The binder covered a surface of strands, neighbouring helices and connecting loops on its target, a YbjN domain-containing protein from Desulfovibrionaceae. All structures and binding outcomes were computed, and none was measured.

Target sequence: MTIEQIFQLLQAEGYLPRLDDDGDIVFKAQGRHVFASAQEDDPDFMRFFLDLYIDAGETSKAALLQAANHAQRKLKCVKSMLLRSDEDGFLIRLSVELFTDMATLSRCATRCIDILCTATHSVQKSITNDEQD

Starting minibinder, 81 residues: DDDDDDRRRGRRSERERDERRARRYGPGNSLYSREADALGEFESLRNLSGGERERRIREILALQFNDVDPEDVRDFMELFP

In silico complex, binder last:
Amino acid sequence: MTIEQIFQLLQAEGYLPRLDDDGDIVFKAQGRHVFASAQEDDPDFMRFFLDLYIDAGETSKAALLQAANHAQRKLKCVKSMLLRSDEDGFLIRLSVELFTDMATLSRCATRCIDILCTATHSVQKSITNDEQD
Amino acid sequence: DDDDDDRRRGRRSERERDERRARRYGPGNSLYSREADALGEFESLRNLSGGERERRIREILALQFNDVDPEDVRDFMELFP
């Protein structure tokens, strides 16, 4: 599948996608910026993802990684990556990565996006539950 | 020069792309953004009774989770008042 096909699918589902400077799709879902990407040299693969910024004072690195691991265990298809960790805070990516086609994606795209948003909530809840130091 | 064309198609350094996205969108995607808590399915769950709300949460979680246990349901009941 191509980025153009995914873009048209998202429009048909009622999102307001646009292309960013890198040629990826960006749109808002449930108050968050979500991205979709495809690979020309692997047309069976696509991903939805979002990046979360967490201030250093809101949690520890250990608590964040435990929360992210819990979300991956509980939710279908979720992968997490710590992209940055420094004195100012953390940047974590949550993604749903799929080997799929347009027919299947048409049936499940909204669920994939909902899963990403639920994963964000799961991370937030897990961090709140682990704030007992 | 050809490397610039490949870069525009998103094939060069994924790390560079990750850092640009983090700068552009990271602050707006704070973990505790109030926009993420607004509207949509939150409204429909608020209008359900405890039993109906619980059943609907179980249905939603079954579509999204590998396994749904009672703690998951309780956690989401608290989040969708």

At the outset, the binder's first helix lay against the target's strands, near acidic D20 and D24 and aromatic F35. A long loop passed the target's R32 and Y53, and the rest of the binder met the helical region around K74, D114 and H121. Each design carried mutations made on the best binder so far, termed the baseline.

## Design 1: R21I and G26M

R21I with G26M, both in the first helix, reduced predicted target engagement. Binder R21 had formed salt bridges with target D20 and D24 and rested on F35 and F49, whereas binder G26 only grazed target Y53. The variant could not be placed reliably. Lost charge pairing was a plausible cause, but the mutations were not tested separately.

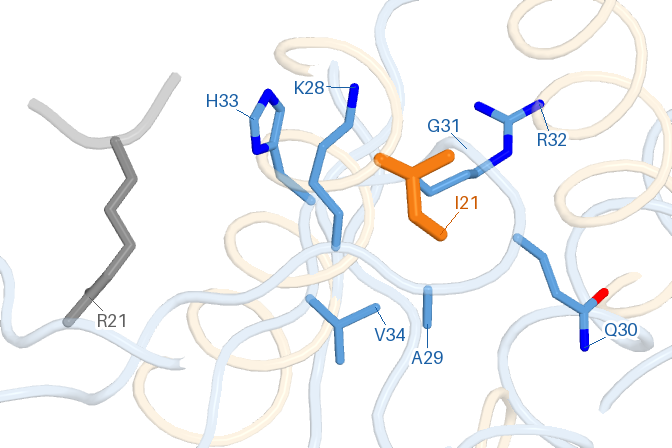
R21I, with the variant laid onto the earlier pose near target R32 and H33; the old side chain is gray, the new one orange and target residues blue. Throughout, dashed lines are the polar contacts of just the one model drawn; the discussion ignores those that don't recur across predictions.

## Design 2: E41Q

The binder carrying E41Q in the long loop was predicted to outperform the baseline. Binder E41 had placed a negative charge near target D114. The neutral amide instead hydrogen-bonded to target Q30, T118 and the D114 backbone, while binder L39 settled against target C117 and H121. Relief of repulsion probably let the loop seat more closely. E41Q was carried forward.

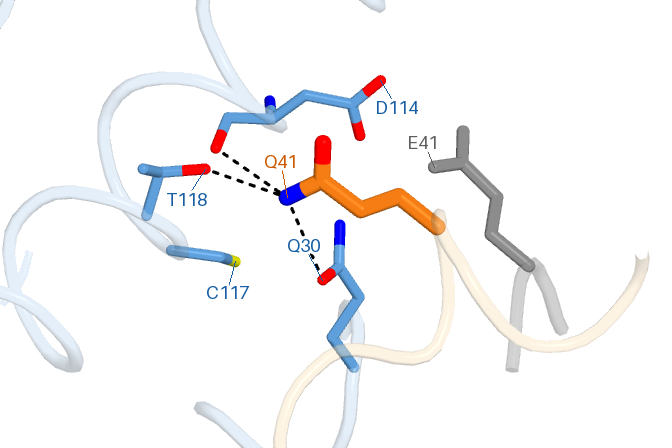
E41Q near target Q30, D114 and T118, with the old binder laid onto the new pose.

## Design 3: Q64Y

Q64Y, in the second helix, sharply lowered predicted affinity. Binder Q64 had lain against target D114 and I115 and hydrogen-bonded to T118. Tyrosine retained that packing and the backbone pairing with target K76, and reached R111, but exchanged the T118 bond for one to D114. Farther away, binder L31 lost its backbone pairing with target Y53. The ring may have been too bulky to seat without disturbing the interface.

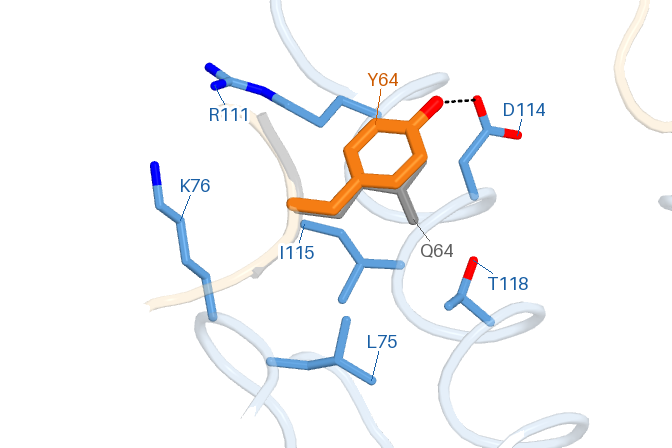
Q64Y beside target K76, R111, D114, I115 and T118.

## Design 4: L79R

The L79R variant, altered in the third helix, was modelled as an equally effective binder. Binder L79 had made only marginal contact with target H121. Arginine lay against H121 but brought positive charge near target K125, whose salt bridge to binder E78 disappeared. These effects may have cancelled, and the baseline was retained.

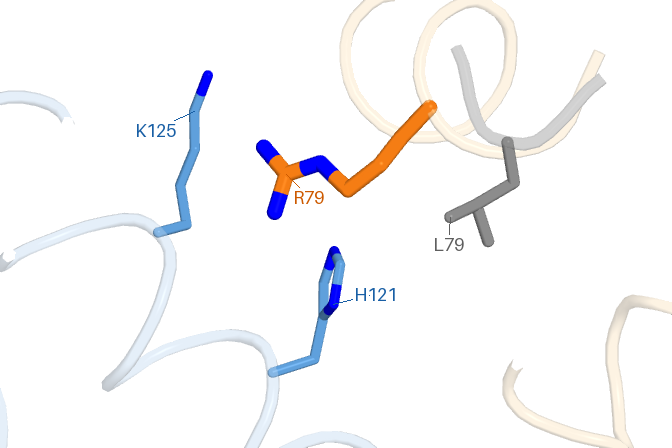
L79R beside target H121 and K125.

## Design 5: L31W

With L31W in the long loop, predicted engagement was comparable to the baseline. Binder L31 had contacted target I54, V123 and Q124 and paired its backbone with Y53. Tryptophan held no stable contact, and neighbouring backbone bonds were also lost. The contacts did not explain why this cost so little. L31 was kept.

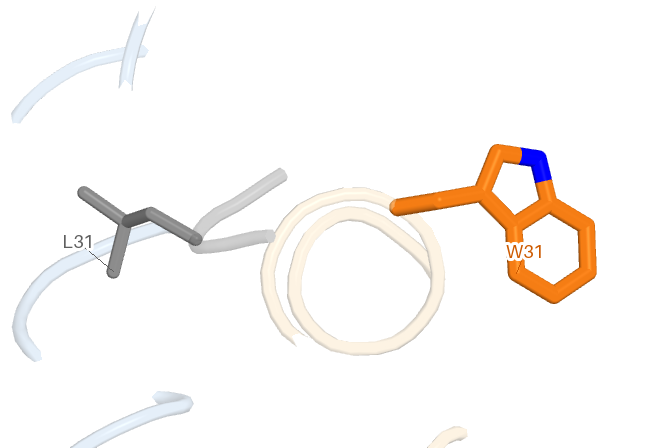
L31W, with the old binder laid onto the new pose and no target residue close enough to draw.

## Design 6: L31D

The binder carrying L31D matched the baseline in predicted binding. Aspartate gave up the leucine's packing and backbone pairing and merely brushed target K28, G31 and H33. Tolerance of both a large aromatic and a small acid suggested that this position contributed less than its contacts implied. The baseline again stood.

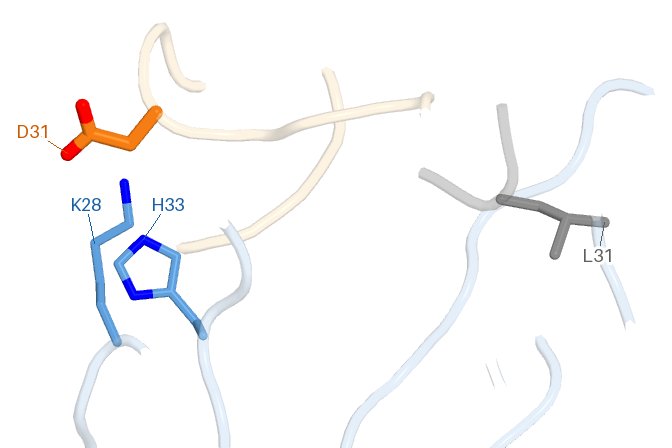
L31D near target K28 and H33, with the old binder laid onto the new pose.

## Design 7: D75E

D75E, in the third helix, kept predicted affinity at baseline. The longer acid still lay against target K125 and added a hydrogen bond to H121. Such a bond may be worth little where water competes for it, and the mutation was not adopted.

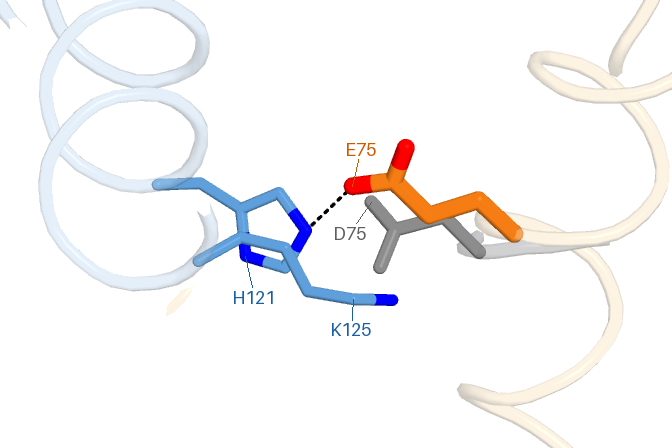
D75E beside target H121 and K125.

## Design 8: A22Q and S33E

The variant with A22Q and S33E was expected to bind about as well as the baseline. In the first helix, binder Q22 replaced alanine's packing on target Y53 with a hydrogen bond to R84. In the loop, binder E33, like the serine, only skimmed target R32 and formed no salt bridge. Neither mutation was kept.

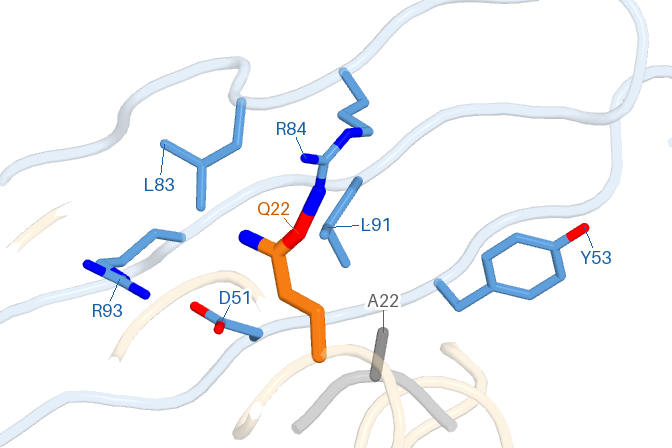
A22Q near target Y53, R84 and R93.

## Design 9: R24K and A36G

R24K with A36G left predicted engagement essentially unchanged. Lysine in the first helix failed to maintain the salt bridge from binder R24 to target D21. Glycine in the loop removed the packing of binder A36 on target R32. Both contacts appeared dispensable, but the baseline was retained.

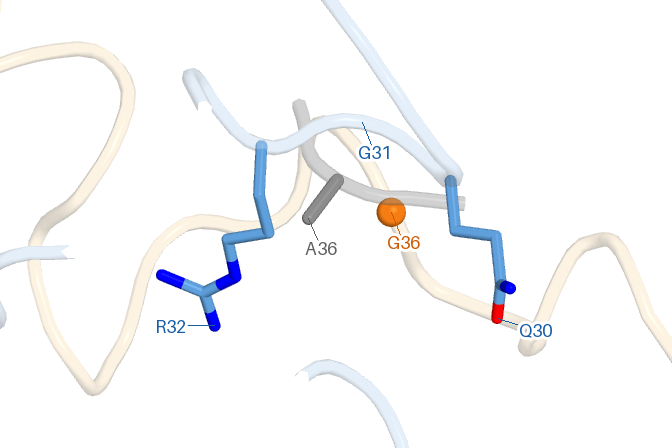
A36G near target Q30, G31 and R32.

## Design 10: F65V

The binder carrying F65V, just after the second helix, fell short of the baseline in predicted binding. Binder F65 had rested on target K74, L75 and T118, whereas valine reached only K74. The short, branched side chain probably left this partly hydrophobic patch underfilled.

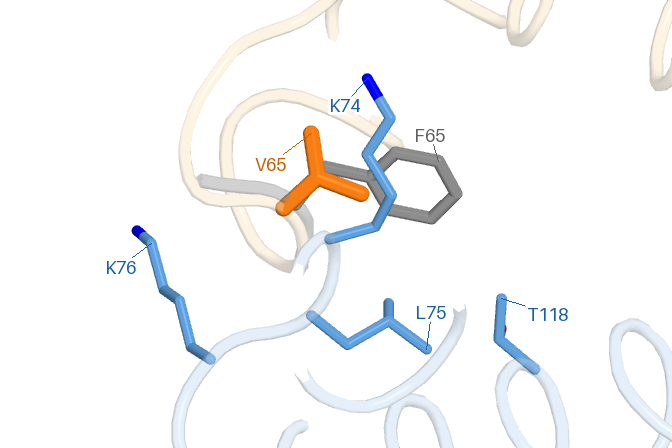
F65V beside target K74, L75 and T118.

## Design 11: L39E and Q41L

L39E with Q41L, both in the long loop, lowered predicted affinity. Binder E39 left the leucine's site on target C117 and H121 and lay against Q30. Binder L41, lacking an amide, lost the hydrogen bonds to target Q30, D114 and T118. Either the lost packing or the lost polar contacts could have been responsible.

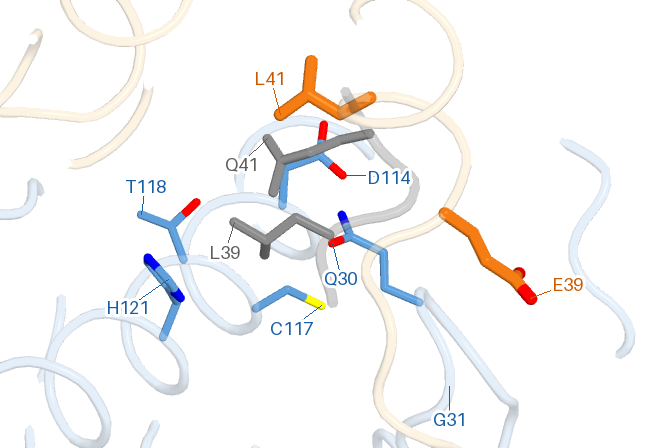
Q41L and L39E near target Q30, D114, C117, T118 and H121.

## Design 12: Y32N

The Y32N variant, also altered in the long loop, was predicted to be a stronger binder. Binder Y32 had leaned on target E58, whereas asparagine hydrogen-bonded to it, and adjacent binder L31 gained packing against the same residue. A compact hydrogen-bond donor appeared to suit this acidic spot better than the ring. Y32N joined E41Q in the baseline.

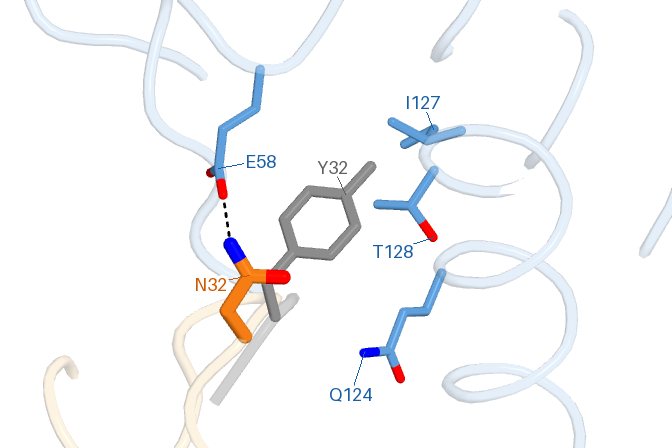
Y32N near target E58, Q124 and I127.

## Design 13: Q41D

Q41D greatly reduced predicted engagement. Binder Q41 had linked target Q30, D114 and T118, but aspartate sustained no contact. It restored negative charge near target D114 and was shorter than glutamine. Together with the earlier glutamate, this suggested that acids were poorly suited here.

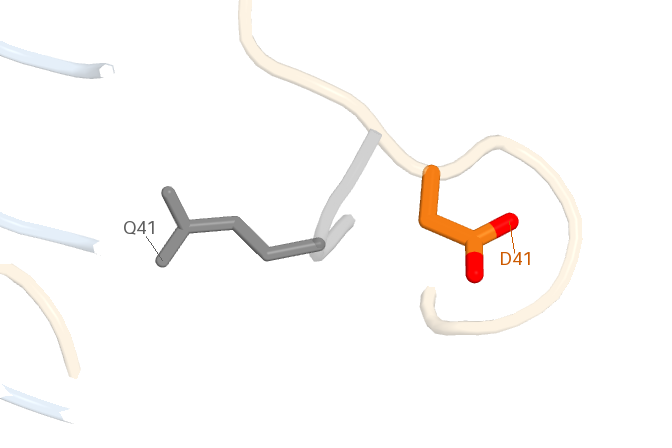
Q41D, with the old binder laid onto the new pose and no target residue close enough to draw.

## Design 14: Y25N and N29A

The binder carrying Y25N and N29A, late in the first helix, was predicted to perform far below the baseline. Binder Y25 had covered target V26, H33 and F35, whereas asparagine contacted only H33. Binder N29 had hydrogen-bonded to the backbones of target H33, D51 and Y53, and alanine held none of these. The binder shifted position, suggesting that one or both original residues anchored it on the strands.

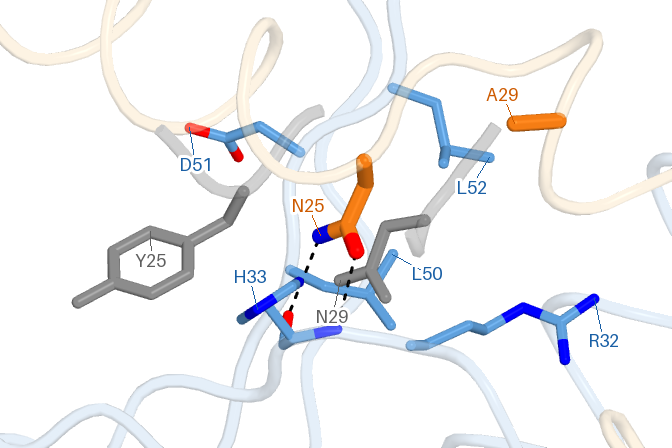
Y25N and N29A near target H33 and D51, with the old binder laid onto the new pose.

## Design 15: N29T and F65N

N29T with F65N lowered predicted affinity substantially. No dependable binding arrangement emerged, so new contacts could not be assigned. Threonine lacked the amide with which binder N29 had gripped the target backbone, and asparagine lacked the nonpolar surface that binder F65 had laid on target L75. Their contributions could not be separated.

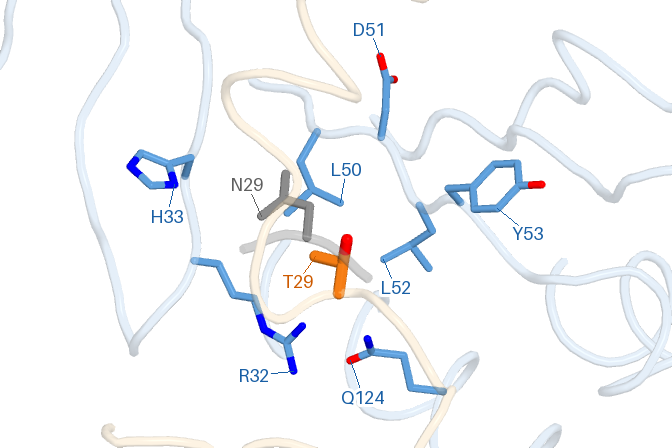
N29T near target H33, D51 and Y53.

## Design 16: G28S

The G28S variant was computed to be as effective a binder as the baseline. Binder G28, near the end of the first helix, had lightly touched target G31, R32 and H33. Serine added a hydrogen bond to H33 without evident benefit and was not adopted.

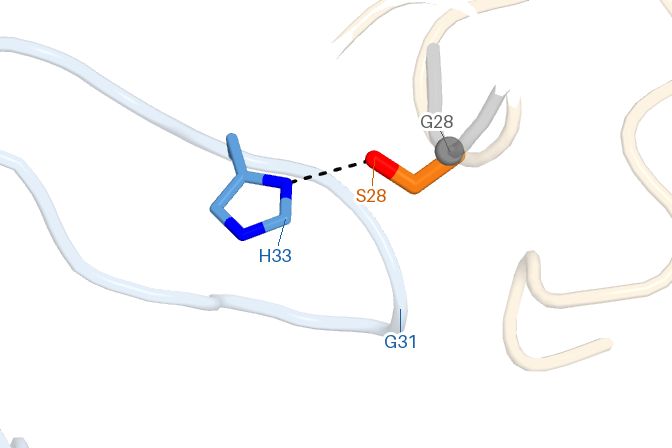
G28S beside target G31 and H33.

## Design 17: A22R and F65M

A22R with F65M improved predicted engagement. Binder R22 lay against target Y53, as alanine had. Binder M65 kept the contacts with target K74 and L75 but not T118. Unlike valine, the long, flexible methionine still reached L75, which may explain why it was tolerated. The contacts did not account for the gain, and neither mutation could be credited alone. Both were carried forward.

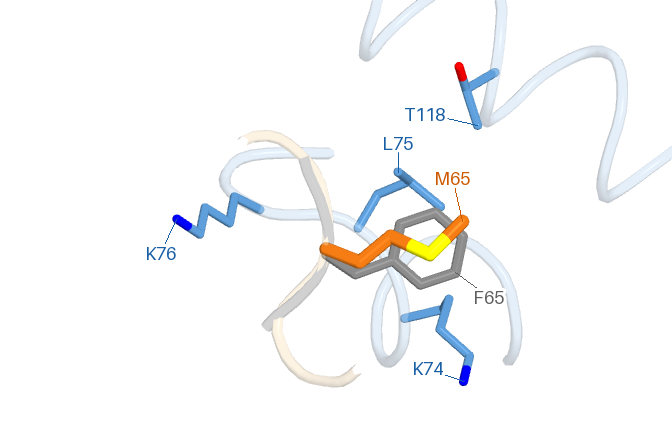
F65M beside target K74, L75 and T118.

## Design 18: Q64Y and M65Q

The binder carrying Q64Y and M65Q trailed the baseline by a wide margin in predicted binding. Neither new residue held a stable contact, so the links to target K74–K76, D114, I115 and T118 from these positions vanished, and the binder moved. Q64Y alone had been very unfavorable on an earlier baseline, leaving the role of M65Q uncertain.

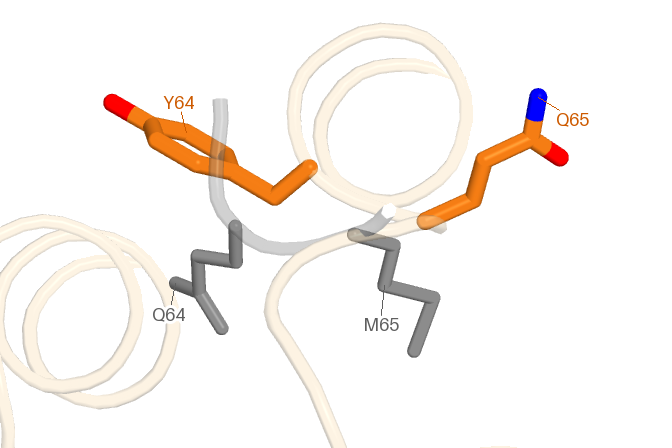
Q64Y and M65Q, with the old binder laid onto the new pose and no target residue close enough to draw.

## Final design and target preferences

Design 17, carrying A22R, Y32N, E41Q and F65M, was the best overall. It was predicted to bind far better than the starting binder, through a confidently modelled interface.

Final sequence: DDDDDDRRRGRRSERERDERRRRRYGPGNSLNSREADALGQFESLRNLSGGERERRIREILALQMNDVDPEDVRDFMELFP

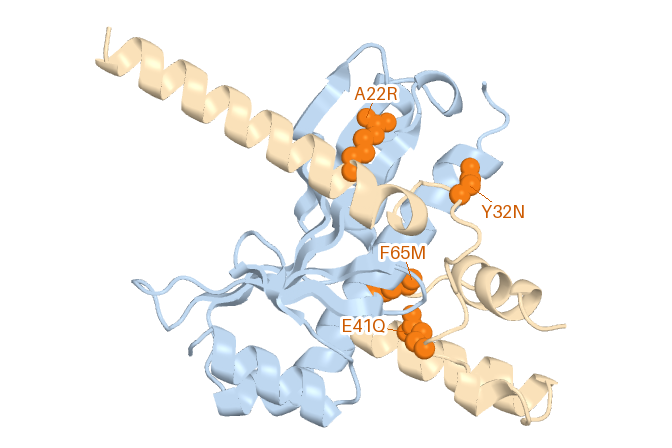
The final complex, with the target pale blue, the binder pale orange and side chains that differ from the start as orange spheres.

On the target's helical face, the predictions favored glutamine at binder positions 41 and 64, offering neutral amides to target T118 beside acidic D114. At binder position 65, they favored a hydrophobic side chain long enough to reach target L75, such as methionine or phenylalanine. Near target E58, they preferred asparagine to tyrosine at binder position 32.

On the strands, they supported keeping binder R21 against the target's acidic cluster, Y25 over target V26, H33 and F35, and N29 bonded to the target backbone, although these were only tested in paired mutations. Binder positions 28, 31, 75 and 79 tolerated the substitutions tried, and an added hydrogen bond did not by itself ensure a gain. The clearest features that the predictions disfavored were an acid at binder position 41, a bulky tyrosine at 64 and a short side chain at 65.